Shaping an antibody Fv against a Pseudohongiella helix-turn-helix protein

The target is an HTH cro/C1-type domain-containing protein from Pseudohongiella, possibly just one domain of it. Its site combines a mostly helical stretch from A10 to R21, including charged R16 and E17, with hydrophobic residues such as I45, L46, L48, I56, I85 and F86.

Target sequence: MAIANMKRAALSATEREDFLRQQLLQTLTGRISEGELLRRLRKGILGLNQSEFAKIAGIARRSLSDLENDRGPATSATLNAAFGIFGIRLGLLPMNAELTKLLFSDFQAEEELPYQIRRFKEAKQGAVRAS

Starting Fv: VH: QVQLQQSGAELMKPGASVKISCKATGYKFAIFYMEWVKQRPGHGLEWIGEILPLTGNTHYNEKFKGKATFTADKSSNTAYMQLSSLTSEDSAVYYCARSGLFLSPEDDYWGQGTSVTVSS VL: DIKMTQSPSSMYASLGERVTITCKASQDISNYLNWFQQKPGKSPKTLIYRTSKLLDGVPSRFSGSGSGQDYSLTISSLEYEDMGIYYCLQMYKDPWTFGSGTKLEIK

Predicted complex (target, then binder):
Amino acid sequence: MAIANMKRAALSATEREDFLRQQLLQTLTGRISEGELLRRLRKGILGLNQSEFAKIAGIARRSLSDLENDRGPATSATLNAAFGIFGIRLGLLPMNAELTKLLFSDFQAEEELPYQIRRFKEAKQGAVRAS
Amino acid sequence: QVQLQQSGAELMKPGASVKISCKATGYKFAIFYMEWVKQRPGHGLEWIGEILPLTGNTHYNEKFKGKATFTADKSSNTAYMQLSSLTSEDSAVYYCARSGLFLSPEDDYWGQGTSVTVSS
Amino acid sequence: DIKMTQSPSSMYASLGERVTITCKASQDISNYLNWFQQKPGKSPKTLIYRTSKLLDGVPSRFSGSGSGQDYSLTISSLEYEDMGIYYCLQMYKDPWTFGSGTKLEIK
């Protein structure tokens, strides 16, 4: 076998999931912006530059740059297109931290959660072929 | 909807190389990992490794480094695994299987398997 | 590598019987364990992910449990279609490793 170009080890599946959870927590607690979250996921999970990522997400590179640098309001379509690559979509959370904690407690007990997550994933998979 | 179609059975001589294909339809090929798994009768299943077609990034089970080489062609939505320096121990059914960027099993689909037989 | 010790290697059971298959990991795998079913001549099919989560379309008679190093798959009431080989898989660390399999046959 000819010697292939050796790259540094990319994150394993478990490491990617841990990374995502850690970054999401920082976003939810206000330590980083949504734009910084997206930049970290693009670089840390995929290792893509902005042009490459924008092409995959189906958005303009300028829109991605504005989003990542917290410049101006982003449309919900742009947010969902970019974060959808990582299985994340725009959602509503309470501003009140105690209510949010109560909802997460209810969330863990809710038997219907797998159904709603499944519907979102089915729509994402279908969009690749249907569009 | 999601389908992984593998190339047909291969009968090989010791020392040869073989390239197995796995053609994907029904999803964004580039952003899902393609896993490769070996199954020998009586030896169960072994994970060979994975490739992310978008970046070409690979993870190999150390046991298969030098034996298996993964590539992917985004234009044809096809992943490949090449096995080199074949021996009778390489006789097996080989599967491709899709997995997501994260540990999300509803994204998991398997190809039908490709039988490789190495005469010794 | 994380070694997965699966037992039993094979078993016979009657229709309607409760069946339990176990996997023990050589270290804590933090619930990163999947269960697969493989019927003769077919590709493996994922039944359960992350220890206890059933995939859509998997009958509710299947359940998974465990934590740390010890995991189990249970079929509450065995049916003919459940015959096959069952494998566990840890996905906690590379390389991902499978259990040796449990062949389930019906009397």

Binder residues carry H: or L: for the heavy or light chain, numbered sequentially along each, while target residues have no prefix. Each design was built on the best so far, called the reference, and compared with it. All structures and outcomes here were computed, and none was confirmed by experiment.

Design 1. What H:Y27I + L:Y32F + L:R50S did, basically, was cut predicted binding sharply. No reliable pose emerged. In the reference, L:R50 in CDR-L2 formed a salt bridge with E17, though near the like-charged R21. L:Y32 rested on T14, and H:Y27 grazed V128 and R129. Serine cannot supply that salt bridge, a plausible but unisolated cause.

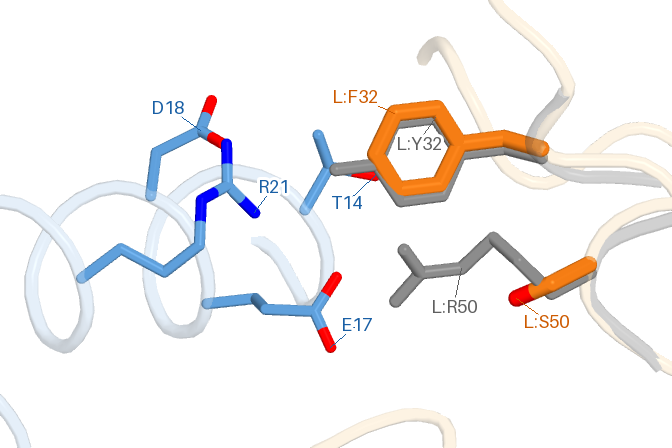
L:Y32F and L:R50S laid onto the earlier pose near T14, E17 and R21, with old side chains gray, new ones orange and target residues blue. Each close-up shows one of several predicted models, with close polar atoms joined by dashes; the text follows the consensus of the predictions, so the two can differ.

Design 2. In the H:L54V + H:D108G variant, the predicted bond with the target was stronger, making it the new reference. The shorter valine in CDR-H2 kept its packing on L48 and I56 but gave up L46. The pose shifted, bringing H:I31 against I56. H:108 had no steady contact either way. The smaller side chain may have let the loops settle better, though neither substitution was tested alone.

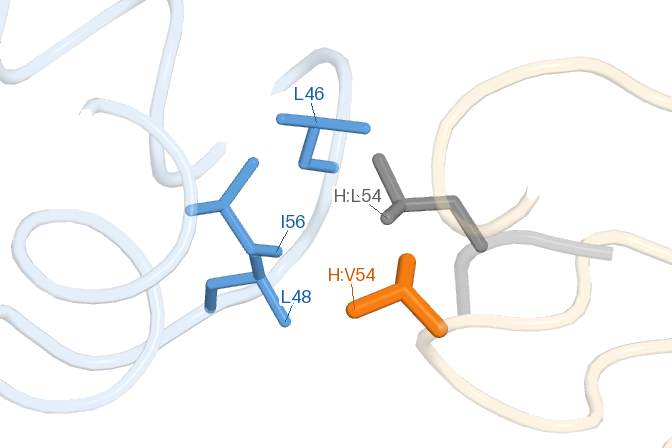
H:L54V beside L46, L48 and I56.

Design 3. The H:Y33E + H:F102R mutant was expected to bind far less avidly than the reference. H:F102 in CDR-H3 had nestled among R16, E17, L20, I45 and F86, whereas arginine found no stable contact. In CDR-H1, glutamate replaced the tyrosine's hydrogen bond to R16 with a salt bridge, but the binder moved and H:L101 lost its hold on R16, I45 and L46. A charge probably suited the phenylalanine's largely hydrophobic pocket poorly.

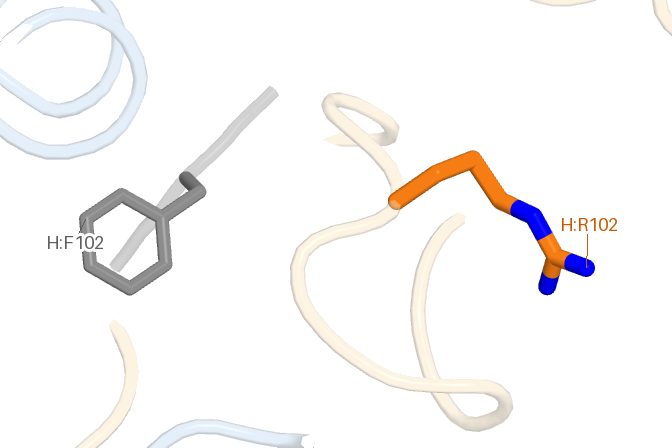
H:F102R, with the old binder laid onto the new pose and no target residue close enough to draw.

Design 4. What H:A30L + H:P105Q + H:E106P did was boost predicted binding, and all three were carried forward. H:L30 now brushed I56 and H:Q105 brushed F86 and G87, where their predecessors had no steady contact. H:106 still had none. As the pose shifted, E17 gained hydrogen bonds from the backbone of H:L103 and from both backbone and side chain of H:S104. Moving the proline may have reshaped CDR-H3 to fit this carboxylate.

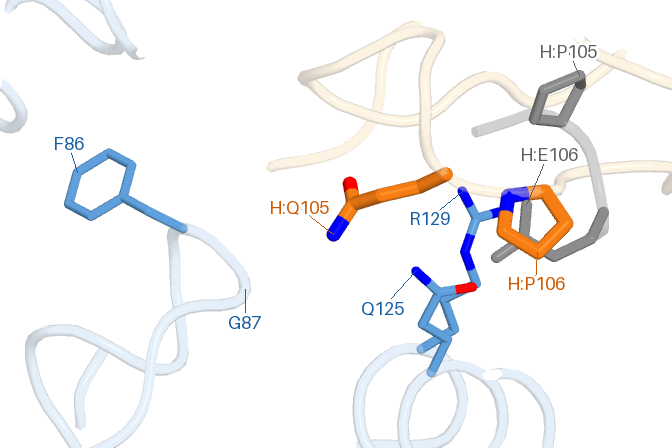
H:P105Q and H:E106P near F86 and G87, with the old binder laid onto the new pose.

Design 5. In the H:G100N + H:L101I + L:L54R variant, the modelled bond was weaker than in the reference. Isoleucine kept the backbone hydrogen bond to R16 but lost leucine's packing on I45 and L46, perhaps because it branches closer to the backbone. H:100 still only skimmed R16, and L:54 stayed off the target. L:Y92 traded its backbone hydrogen bond to T14 for packing.

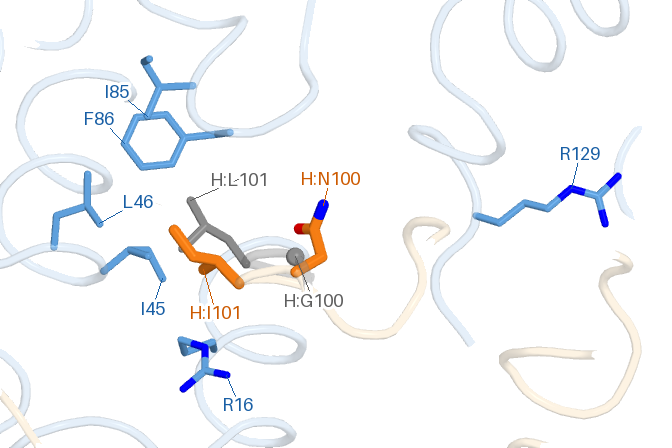
H:L101I and H:G100N near R16, I45 and L46.

Design 6. The H:F32I + H:L52I + H:F102S mutant was predicted to bind much less avidly, and could not be placed with confidence. H:F32 had made no steady contact and H:L52 had only grazed L46. The likeliest cause was therefore H:F102S, since a small polar serine cannot fill the space between L20, I45 and F86.

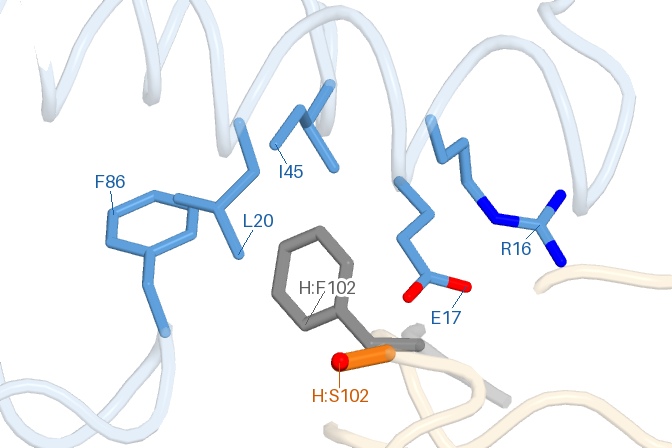
H:F102S beside R16, E17, L20, I45 and F86.

Design 7. H:K28N + H:Q105E basically left predicted binding as it was, so the reference stayed. Asparagine lost the lysine's hydrogen bond to the I56 backbone, keeping only a light touch. Glutamate lost the faint contact with F86 and G87, and H:L103 lost its backbone bond to E17. These interactions appeared dispensable here.

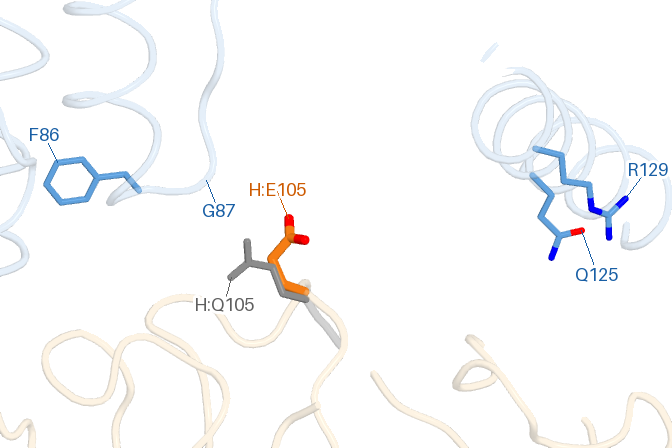
H:Q105E near F86, G87, Q125 and R129.

Design 8. In the H:N57Y + L:D94G variant, the computed bond was far weaker, with no dependable pose. H:N57 in CDR-H2 had packed on A10, while L:D94 in CDR-L3 had just reached S12. A bulky ring may have crowded the target's loop, or glycine may have loosened CDR-L3. The contacts could not settle which.

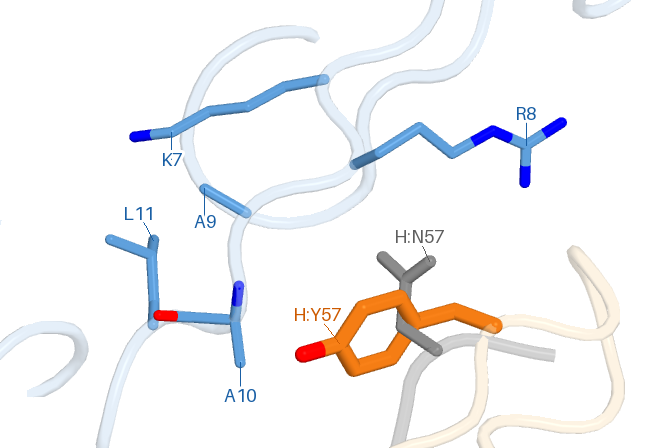
H:N57Y beside the target stretch from K7 to L11.

Design 9. The H:K28Y + H:Y33N mutant was expected to bind far less avidly than the reference. The new tyrosine packed on I56 in place of lysine's hydrogen bond. H:N33 hardly reached R16, which H:Y33 had both packed against and hydrogen bonded. Since design 7 tolerated losing the lysine, the missing ring at H:33 was the stronger suspect.

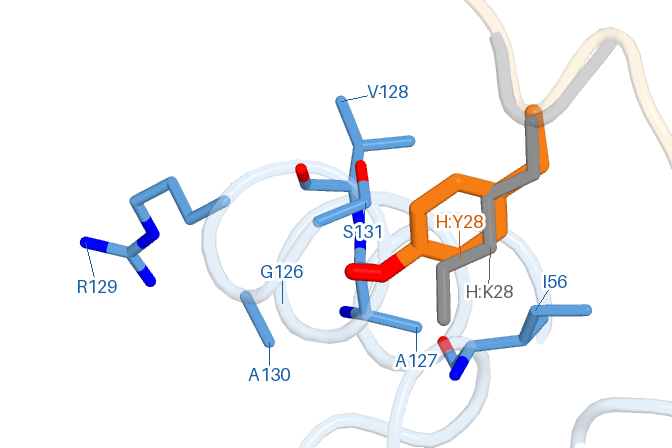
H:K28Y near I56 and G126 to S131, with the old binder laid onto the new pose.

Design 10. What H:K28N + H:T55N + H:S99Q did was raise predicted binding, and this became the reference. H:T55 had only skimmed L46 and L48, but asparagine hydrogen bonded to the L46 backbone. H:N28 again gave up the bond to I56, H:I31 slipped off I56, and H:99 had no steady contact before or after. An amide meeting exposed backbone at the edge of a hydrophobic patch was the most visible gain, although it was not isolated.

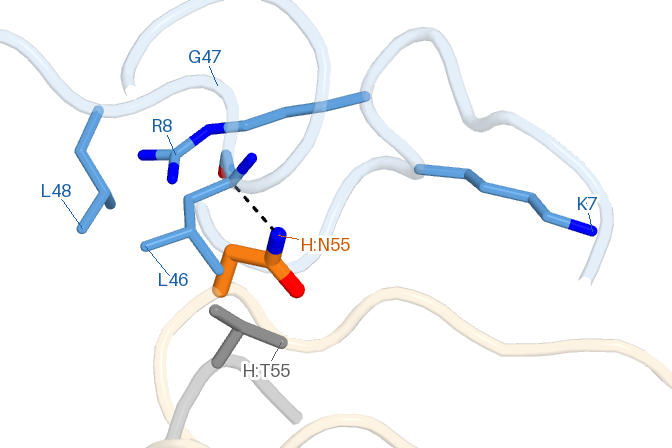
H:T55N beside L46, G47 and L48.

Design 11. In the H:Y33G + H:L52Q + H:S104I variant, the predicted bond was weaker. Glycine abandoned R16, but in the shifted pose H:Q52, H:Q99 and H:E50 engaged it through hydrogen bonds and a salt bridge. H:Q52 also bonded to the I45 backbone. H:I104 kept its backbone bond to E17 and swapped the hydroxyl's bond for packing. H:L101 lost R16, I45 and L46. The new polar partners may have softened these losses without making up for them.

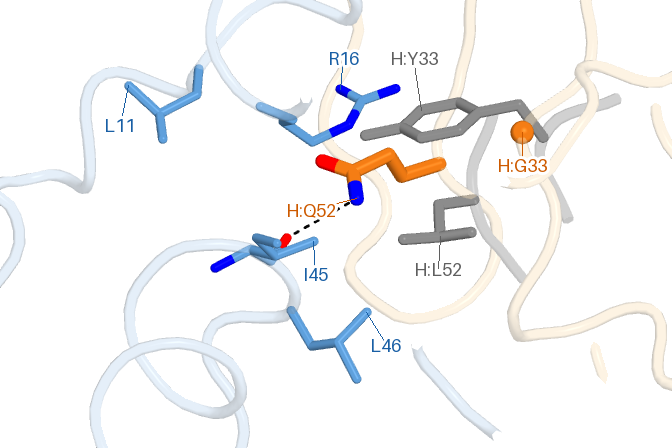
H:L52Q and H:Y33G near L11, R16, I45 and L46.

Design 12. The H:L101R + H:L103G + L:L54Y mutant was predicted to bind much less avidly. Arginine left R16, I45 and L46 to pack on F86 and G87 and bond to the I85 backbone. H:G103 exchanged packing on A13 and a bond to E17 for a backbone bond to A13, while L:54 remained uninvolved. H:Y33 lost its hydrogen bond to R16, and H:F102 came off R16 and E17. New light-chain contacts apparently could not offset this disturbed core.

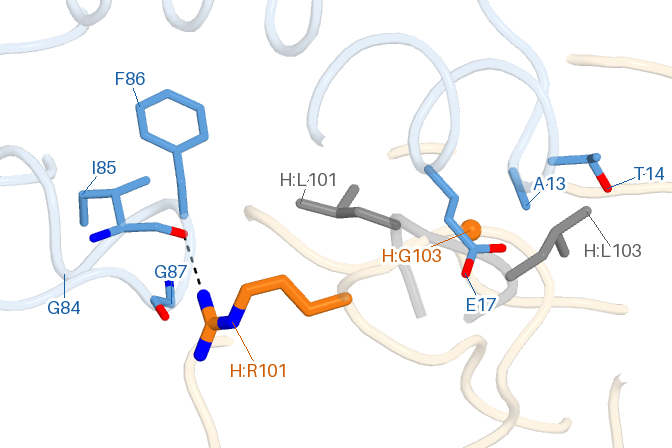
H:L101R and H:L103G near A13, E17, I85, F86 and G87.

Design 13. What H:Y33E + H:N55L + L:K53N did was reduce predicted binding steeply. Glutamate again formed a salt bridge with R16, this time without the tyrosine's packing. H:L55 packed on L46 instead of bonding to its backbone, and L:53 had no steady contact in either form. With H:F102 retained, the result suggested that charge pairing was a poor substitute for H:Y33, though H:N55L may have shared the blame.

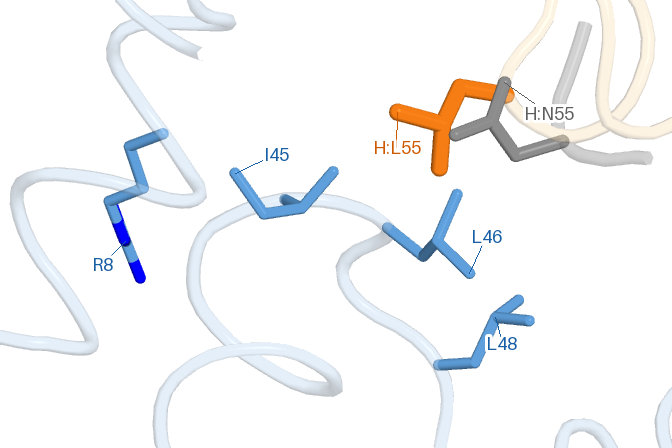
H:N55L near R8, I45, L46 and L48.

Design 14. In the H:I31V + H:N55D + L:M91N variant, the modelled bond was weaker than in the reference. H:V31 added L46 and I56 to isoleucine's contact with I85, and H:L30 also packed on I56. L:91 still only grazed T14. H:D55, however, lost the hydrogen bond to the L46 backbone. Aspartate lacks asparagine's hydrogen bond donor, which may have outweighed the extra packing.

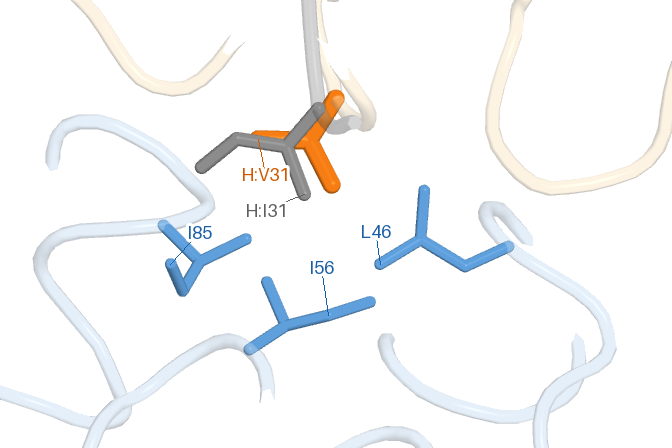
H:I31V beside L46, I56 and I85.

The best overall was design 10, with a confident modelled interface and much stronger predicted binding than the start. It carried H:K28N + H:A30L + H:L54V + H:T55N + H:S99Q + H:P105Q + H:E106P + H:D108G.

Final Fv: VH: QVQLQQSGAELMKPGASVKISCKATGYNFLIFYMEWVKQRPGHGLEWIGEILPVNGNTHYNEKFKGKATFTADKSSNTAYMQLSSLTSEDSAVYYCARQGLFLSQPDGYWGQGTSVTVSS VL: DIKMTQSPSSMYASLGERVTITCKASQDISNYLNWFQQKPGKSPKTLIYRTSKLLDGVPSRFSGSGSGQDYSLTISSLEYEDMGIYYCLQMYKDPWTFGSGTKLEIK

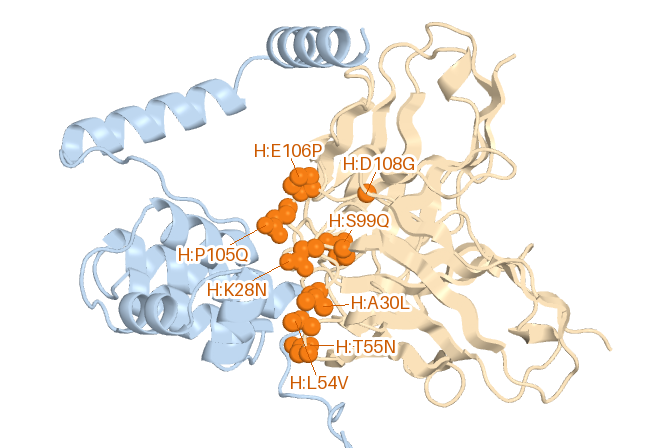
The final complex, with the target pale blue, the binder pale orange and side chains that differ from the start as orange spheres.

For this target, the predictions favored a hydrophobic CDR-H3 core: an aromatic ring at H:102 against L20, I45 and F86, and leucine at H:101 packing on I45 and L46 while its backbone held R16. They favored tyrosine at H:33 to both cover and hydrogen bond R16, and donors around H:103 and H:104 for E17. In CDR-H2, they preferred a compact valine at H:54 against L48 and I56, with asparagine at H:55 for the L46 backbone. H:I31 on I85, H:N57 on A10, and L:Y32 and L:Y92 at T14 completed the rim.

The predictions argued against arginine at H:101 or H:102, shrinking H:102, replacing the ring at H:33 even to gain a salt bridge, and removing the donor at H:55. Every substitution came with others, so these preferences remained inferences, best supported where several designs agreed.